Scientist: An arginine, on a loop just after two acidic residues, stands out in this site on FbpA, the Fur-regulated basic protein from Bacillaceae. The binder is an antibody Fv, numbered sequentially along each chain.

The target is: MNLSPTRLTAGVEERRQHLIHKLWTMGYSEDRVGKQTEDMTLTELEQIHINLKCKFSSQMEVNLED

The starting design is: VH: QVQLVESGGGVVRPGRSLRLSCAASGFTFSHKNMNWVRQAPGKGLEWVAYIYAPGSQKYYRDSVKGRFTISRDDSKNTLYLQMNSLRTEDTAVYYCARTAIHIEPSGTISMLMDVWGLGTTVTVSS VL: DIVMTQSPLSLSVTPGEPASISCRSSQSVQLSDGSSDLDWYLQKPGHSPQLLIYLASNRASGVPDRFSGSGSGTEYTLKISRVEAEDVGVYYCMQNRHFPPTFGQGTKLEIK

Predicted structure:
Amino acid sequence: MNLSPTRLTAGVEERRQHLIHKLWTMGYSEDRVGKQTEDMTLTELEQIHINLKCKFSSQMEVNLED
Amino acid sequence: QVQLVESGGGVVRPGRSLRLSCAASGFTFSHKNMNWVRQAPGKGLEWVAYIYAPGSQKYYRDSVKGRFTISRDDSKNTLYLQMNSLRTEDTAVYYCARTAIHIEPSGTISMLMDVWGLGTTVTVSS
Amino acid sequence: DIVMTQSPLSLSVTPGEPASISCRSSQSVQLSDGSSDLDWYLQKPGHSPQLLIYLASNRASGVPDRFSGSGSGTEYTLKISRVEAEDVGVYYCMQNRHFPPTFGQGTKLEIK
Repeated sequence: MNLSPTRLTAGVEERRQHLIHKLWTMGYSEDRVGKQTEDMTLTELEQIHINLKCKFSSQMEVNLED
Repeated sequence: QVQLVESGGGVVRPGRSLRLSCAASGFTFSHKNMNWVRQAPGKGLEWVAYIYAPGSQKYYRDSVKGRFTISRDDSKNTLYLQMNSLRTEDTAVYYCARTAIHIEPSGTISMLMDVWGLGTTVTVSS
Repeated sequence: DIVMTQSPLSLSVTPGEPASISCRSSQSVQLSDGSSDLDWYLQKPGHSPQLLIYLASNRASGVPDRFSGSGSGTEYTLKISRVEAEDVGVYYCMQNRHFPPTFGQGTKLEIK
């Protein structure tokens, strides 16, 4: 099913692309079965980002204590 | 298919420098975090350094900090380790390793070294 | 640094018999959700390491089900239910809960 883009849909796509790029800079581009971040929904990307941020915050605090 | 191949090892005297390379193929190198891990002769594994994609963040074990620099060139699919002020205790086989990041159904993050290179030997002796 | 202590350091096992390798950490390697950030690697003779077990108990892709991992807190165990000739090599536990990642000293498995 194809839906025409709307202004709301365009805003969702902009947020999706932002998260895809951010996850890439954290080293995450695909899930365990090979699904690419480009094929994930905004909801999936938001949850992944939250989980990675929590993990990396703990590690970055240790690594950044100079 | 998925492959990592190290090069640049050799025999050098203490205080000298070497640059290791790790050539990657079969995957999107620019999207993966990378490691160097070493193994002294007859000894166990020792993590050395980590670099994030796209290379903005780098981490080192304390004993090499300030002497070693991890870097990457994504246009060449190559990971590097510049080793300065080498010491005899740096003698080892050096492996590059790719990090896979997975999110388990529970939400737990696993960060795994899922692909390892063949290793390149560095010997530092007087 | 977190010290990872393996025992035994060497095993000699008859094919078909079980093997058990222990790994103890100097601090807990559990995450806040109760899972353990402890992995097991196998280095076969003449080869680079390969991942066997992650998060204490999950088998990596392609790893036979005769390999199992368990443990919590500071004490972890890798078990091989029936050792085969292809299982020879050095087994390492590794923690990634606390920076820097650290490995155990290794356990060499040989066939009698």

Colleague: Structures and outcomes here are all computed, not measured, with each effect drawn from comparing predicted interfaces.

Scientist: Would the binder bind better or worse after heavy-chain H102→F, in CDR-H3?

Colleague: The start has no reliable pose to show what histidine touches, but predicted binding is better. Phenylalanine lies against target D31 and R32, perhaps giving that loop a broader surface to rest on. This variant becomes the parent.

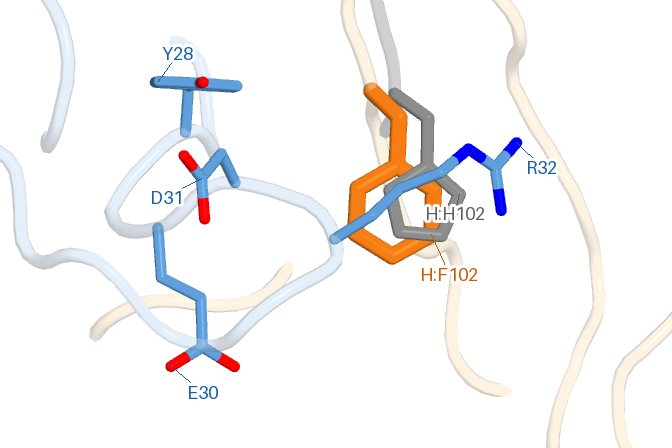
Heavy-chain H102→F, old side chain gray and new orange, with target Y28, E30, D31 and R32 in blue. Throughout, dashed lines are the polar contacts of just the one model drawn; a bond that most other predictions lack is treated as absent in the text.

Scientist: Heavy-chain I109, in CDR-H3, contacts target N51, L52 and K55. Would you expect I109→L to loosen the hold?

Colleague: Yes, the predicted hold loosens sharply, and no dependable pose remains. Leucine branches farther from the backbone, which may fit poorly against this helix.

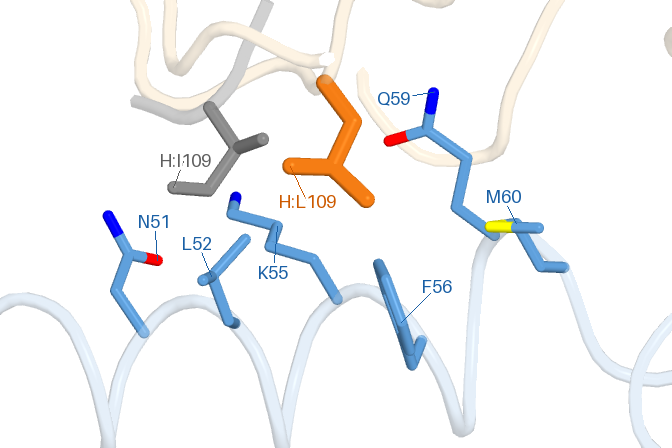
Heavy-chain I109→L with target N51, L52, K55 and F56.

Scientist: In CDR-H2, heavy-chain Y52 meets target M26 and F56, and heavy-chain Y59 grazes target N63. Light-chain N96, in CDR-L3, hydrogen-bonds through its backbone to target Q59. Do Y52→G, Y59→D and N96→K together leave binding intact?

Colleague: No, modelled binding suffers and the pose is uncertain. Losing two aromatic rings may matter, but no substitution can be singled out.

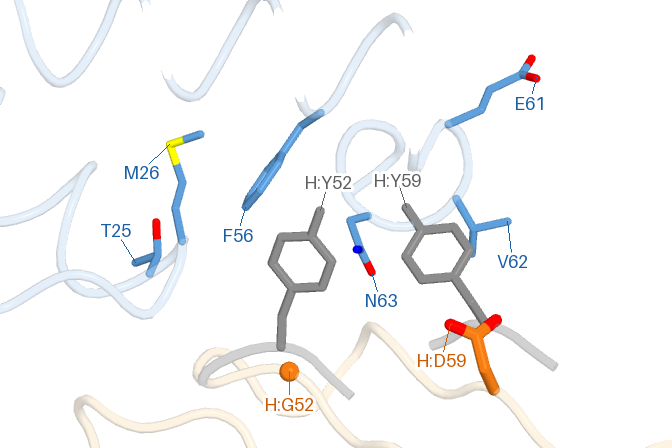
Heavy-chain Y52→G and Y59→D with target M26, F56 and N63.

Scientist: Heavy-chain N33, in CDR-H1, hydrogen-bonds to the backbone of target M26. Combine N33→I with heavy-chain Y52→N and I109→L: does variant or parent bind more tightly?

Colleague: The parent is predicted to, and the variant has no clear placement. I109→L is harmful alone, so the other two cannot be judged.

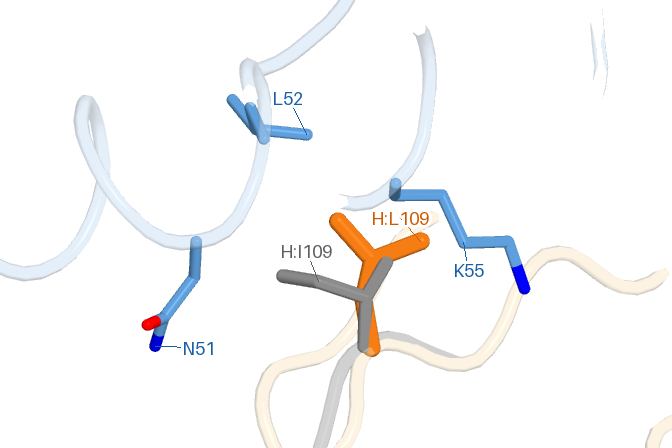
Heavy-chain I109→L with target N51, L52 and K55.

Scientist: Heavy-chain I101, in CDR-H3, rests on target G27 and Y28. Is binding better or worse after I101→D?

Colleague: Far worse in the prediction, with no settled pose. Burying a charge where a hydrophobic side chain sits is probably costly.

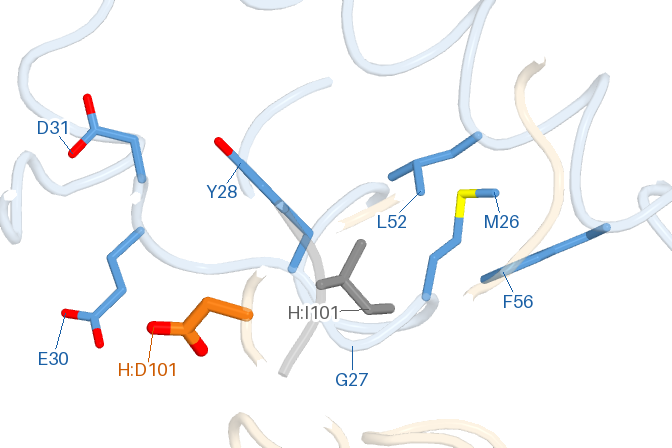
Heavy-chain I101→D, laid onto the parent's pose, with target G27, Y28, L52 and F56.

Scientist: Heavy-chain H31, in CDR-H1, lies against target W24 and S29. Would H31→V loosen the hold?

Colleague: Yes, it is expected to, and the pose becomes doubtful. Valine may be too short to cover the tryptophan.

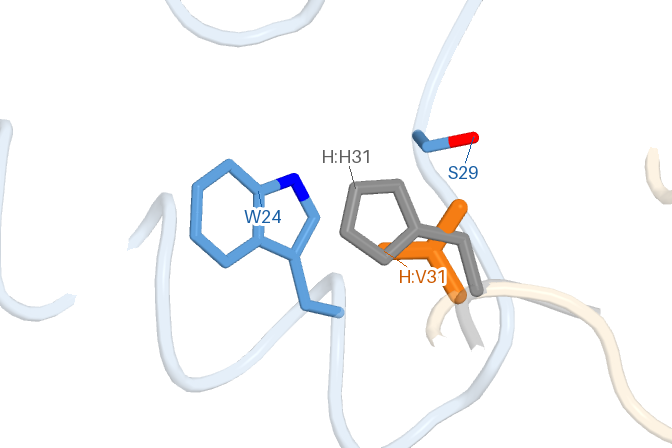
Heavy-chain H31→V with target W24 and S29.

Scientist: Back at heavy-chain I109, against target N51, L52 and K55, does I109→S leave binding intact?

Colleague: Yes, predicted binding is essentially untouched. Serine keeps only the K55 contact, while target R32 gains a hydrogen bond from the heavy-chain I103 backbone and loses its packing with light-chain Y54. Bulk seems dispensable here, which suggests leucine's problem is shape. The parent stays.

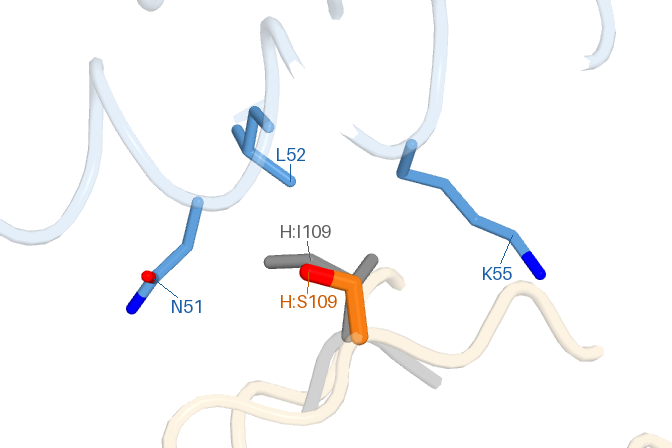
Heavy-chain I109→S with target N51, L52 and K55.

Scientist: Heavy-chain P54, in CDR-H2, touches target T25. Which binds more tightly, P54→D or the parent?

Colleague: Neither; the predictions look equivalent, so proline stays. Aspartate still touches T25, which may be enough. Heavy-chain Y59 and I101 gain contacts with target M60 and F56 respectively, without evident benefit.

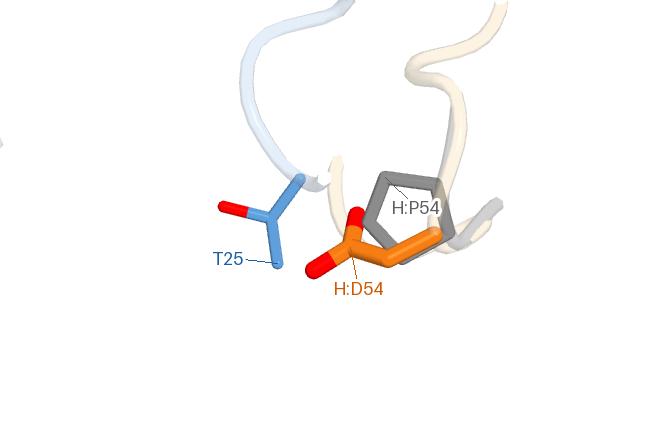
Heavy-chain P54→D with target T25.

Scientist: And heavy-chain Y52, on target M26 and F56: better or worse after Y52→Q?

Colleague: Neither, computed binding is similar and the parent stays. Glutamine only brushes target T25 and F56, and target R32 again trades light-chain Y54 packing for a bond to the heavy-chain I103 backbone. The ring appears unnecessary.

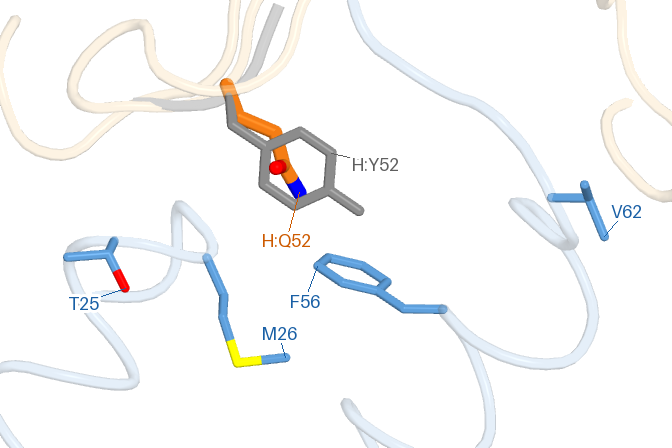
Heavy-chain Y52→Q with target T25, M26 and F56.

Scientist: Heavy-chain Q57, in CDR-H2, makes no lasting target contact. Would Q57→H loosen the hold?

Colleague: No, the modelled hold is unchanged, probably because histidine finds no steady partner either. It is not carried forward.

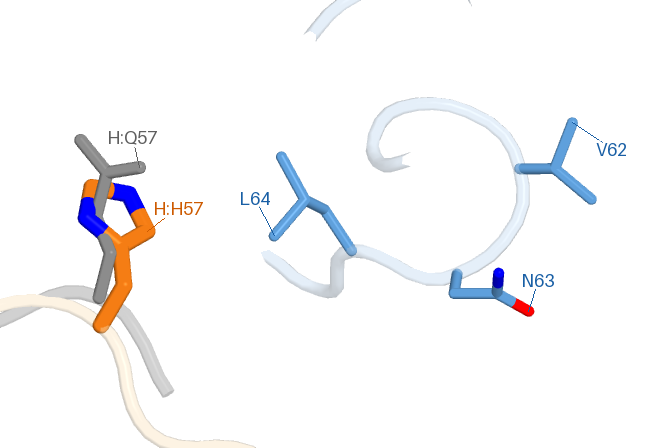
Heavy-chain Q57→H with target V62, N63 and L64.

Scientist: Heavy-chain N33 has that bond to the target M26 backbone. Does N33→M alone leave binding intact?

Colleague: No, predicted binding is badly impaired, with no trustworthy pose. Methionine is longer and lacks the amide, so crowding or the lost hydrogen bond could be responsible.

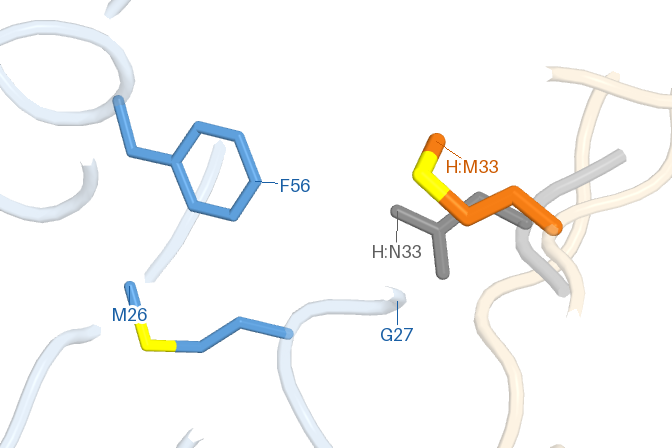
Heavy-chain N33→M with target M26, G27 and F56.

Scientist: Take heavy-chain H31→R, A53→S and M111→I together. The histidine contacts target W24 and S29, the CDR-H2 alanine grazes target W24 and T25, and the CDR-H3 methionine meets target K55 and F56. Does variant or parent bind more tightly?

Colleague: Neither, by prediction, so the parent stays. Arginine and isoleucine keep the old contacts, arginine adds a salt bridge to target E38, and serine bonds to the target W24 backbone. Contacts also form with target K55 and M60, while light-chain Y54 stops packing against target R32. The contacts don't explain the lack of gain.

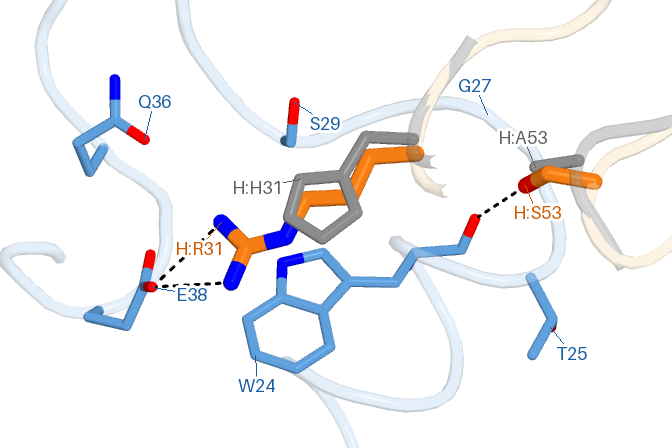
Heavy-chain H31→R and A53→S with target W24, T25, S29 and E38.

Scientist: Is binding better or worse after heavy-chain H31→A, removing the ring beside target W24 and S29?

Colleague: Worse, the prediction says, and the pose is unresolved. Like valine, alanine probably lacks the reach that histidine and arginine share.

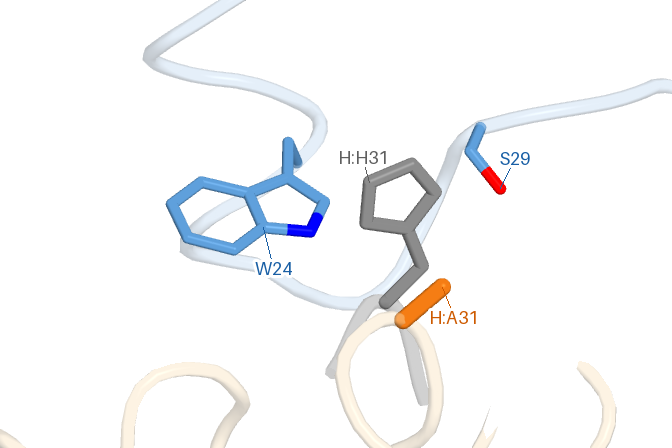
Heavy-chain H31→A with target W24 and S29.

Scientist: Heavy-chain I103, in CDR-H3, sits against target Y28 and I48. Would you expect I103→M to loosen the hold?

Colleague: No, the predicted hold tightens greatly. Methionine contacts target Q47, I48 and N51, so its flexible, unbranched chain may follow the helix better. Heavy-chain Y59 also meets target M60, and light-chain R97 and F99 bond to the backbones of target S58 and Q59. This is the new parent.

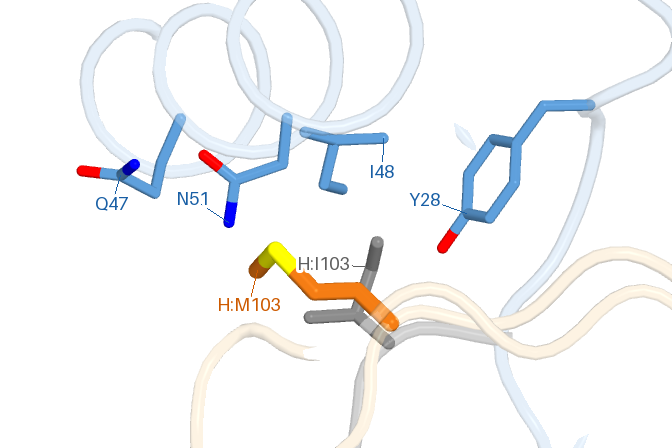
Heavy-chain I103→M with target Y28, Q47, I48 and N51.

Scientist: Here heavy-chain Y52 touches target F56, heavy-chain P54 touches target T25, and heavy-chain L112, in CDR-H3, skims target R32. Do Y52→Q, P54→D and L112→E leave binding intact?

Colleague: Yes, and predicted binding improves, making this the parent. Glutamate forms a salt bridge with target R32. Glutamine contacts target T25 and M26, and both it and the aspartate's backbone bond to the T25 backbone. Heavy-chain I101 and F102 also reach target F56 and E30 respectively. The first two substitutions are each neutral in the earlier parent, so the salt bridge is a plausible cause, but no variant isolates it.

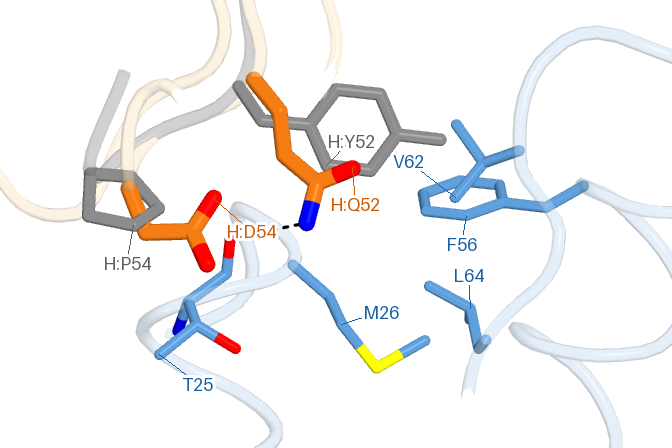
Heavy-chain Y52→Q and P54→D with target T25, M26 and F56.

Scientist: Heavy-chain A53 and D54 now rest on target T25, and heavy-chain F102 on target E30, D31 and R32. Compare A53→H, D54→T and F102→E together with the parent: which binds more tightly?

Colleague: The parent, by a wide predicted margin; the variant has no convincing pose. Glutamate may repel the acidic pair, or histidine may crowd T25, but the effects cannot be separated.

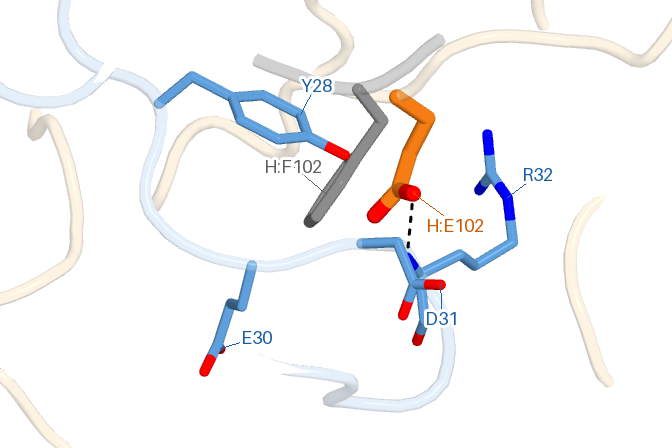
Heavy-chain F102→E with target Y28, E30, D31 and R32.

Scientist: Which design ranks highest overall?

Colleague: The one with heavy-chain Y52→Q, P54→D, H102→F, I103→M and L112→E, which has a confident modelled interface and is predicted to bind far better than the start.

Its sequence is: VH: QVQLVESGGGVVRPGRSLRLSCAASGFTFSHKNMNWVRQAPGKGLEWVAYIQADGSQKYYRDSVKGRFTISRDDSKNTLYLQMNSLRTEDTAVYYCARTAIFMEPSGTISMEMDVWGLGTTVTVSS VL: DIVMTQSPLSLSVTPGEPASISCRSSQSVQLSDGSSDLDWYLQKPGHSPQLLIYLASNRASGVPDRFSGSGSGTEYTLKISRVEAEDVGVYYCMQNRHFPPTFGQGTKLEIK

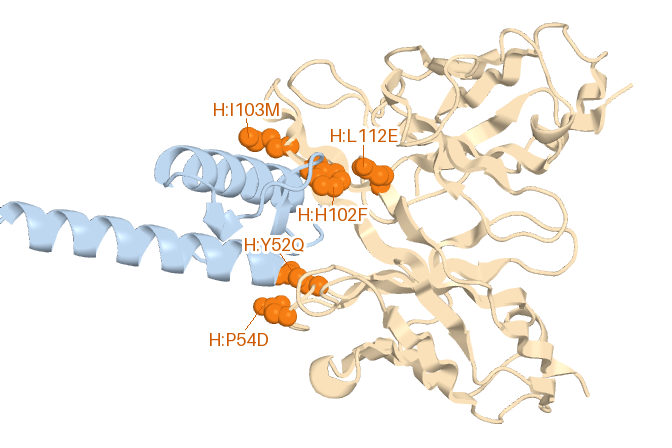
The final complex, target pale blue and binder pale orange, with side chains that differ from the start as orange spheres.

Scientist: What does this target want from a binder?

Colleague: The predictions favor a hydrophobic run in CDR-H3: heavy-chain I101 against target G27, Y28, L52 and F56, an aromatic at 102 on the charged loop, and methionine at 103 along the helix. In the best model, polar partners surround target R32, with salt bridges from heavy-chain E104 and E112 and hydrogen bonds from heavy-chain S110 and light-chain Y54. Light-chain D37 pairs with target K55, and light-chain N96 and F99 bond to target Q59.

On the heavy chain, they also favor asparagine at 33 for the target backbone and a side chain at 31 long enough to cover target W24, while 52, 54 and 57 allow some change. They disfavor aspartate at 101, methionine at 33, short side chains at 31, and leucine at 109, however conservative that substitution looks.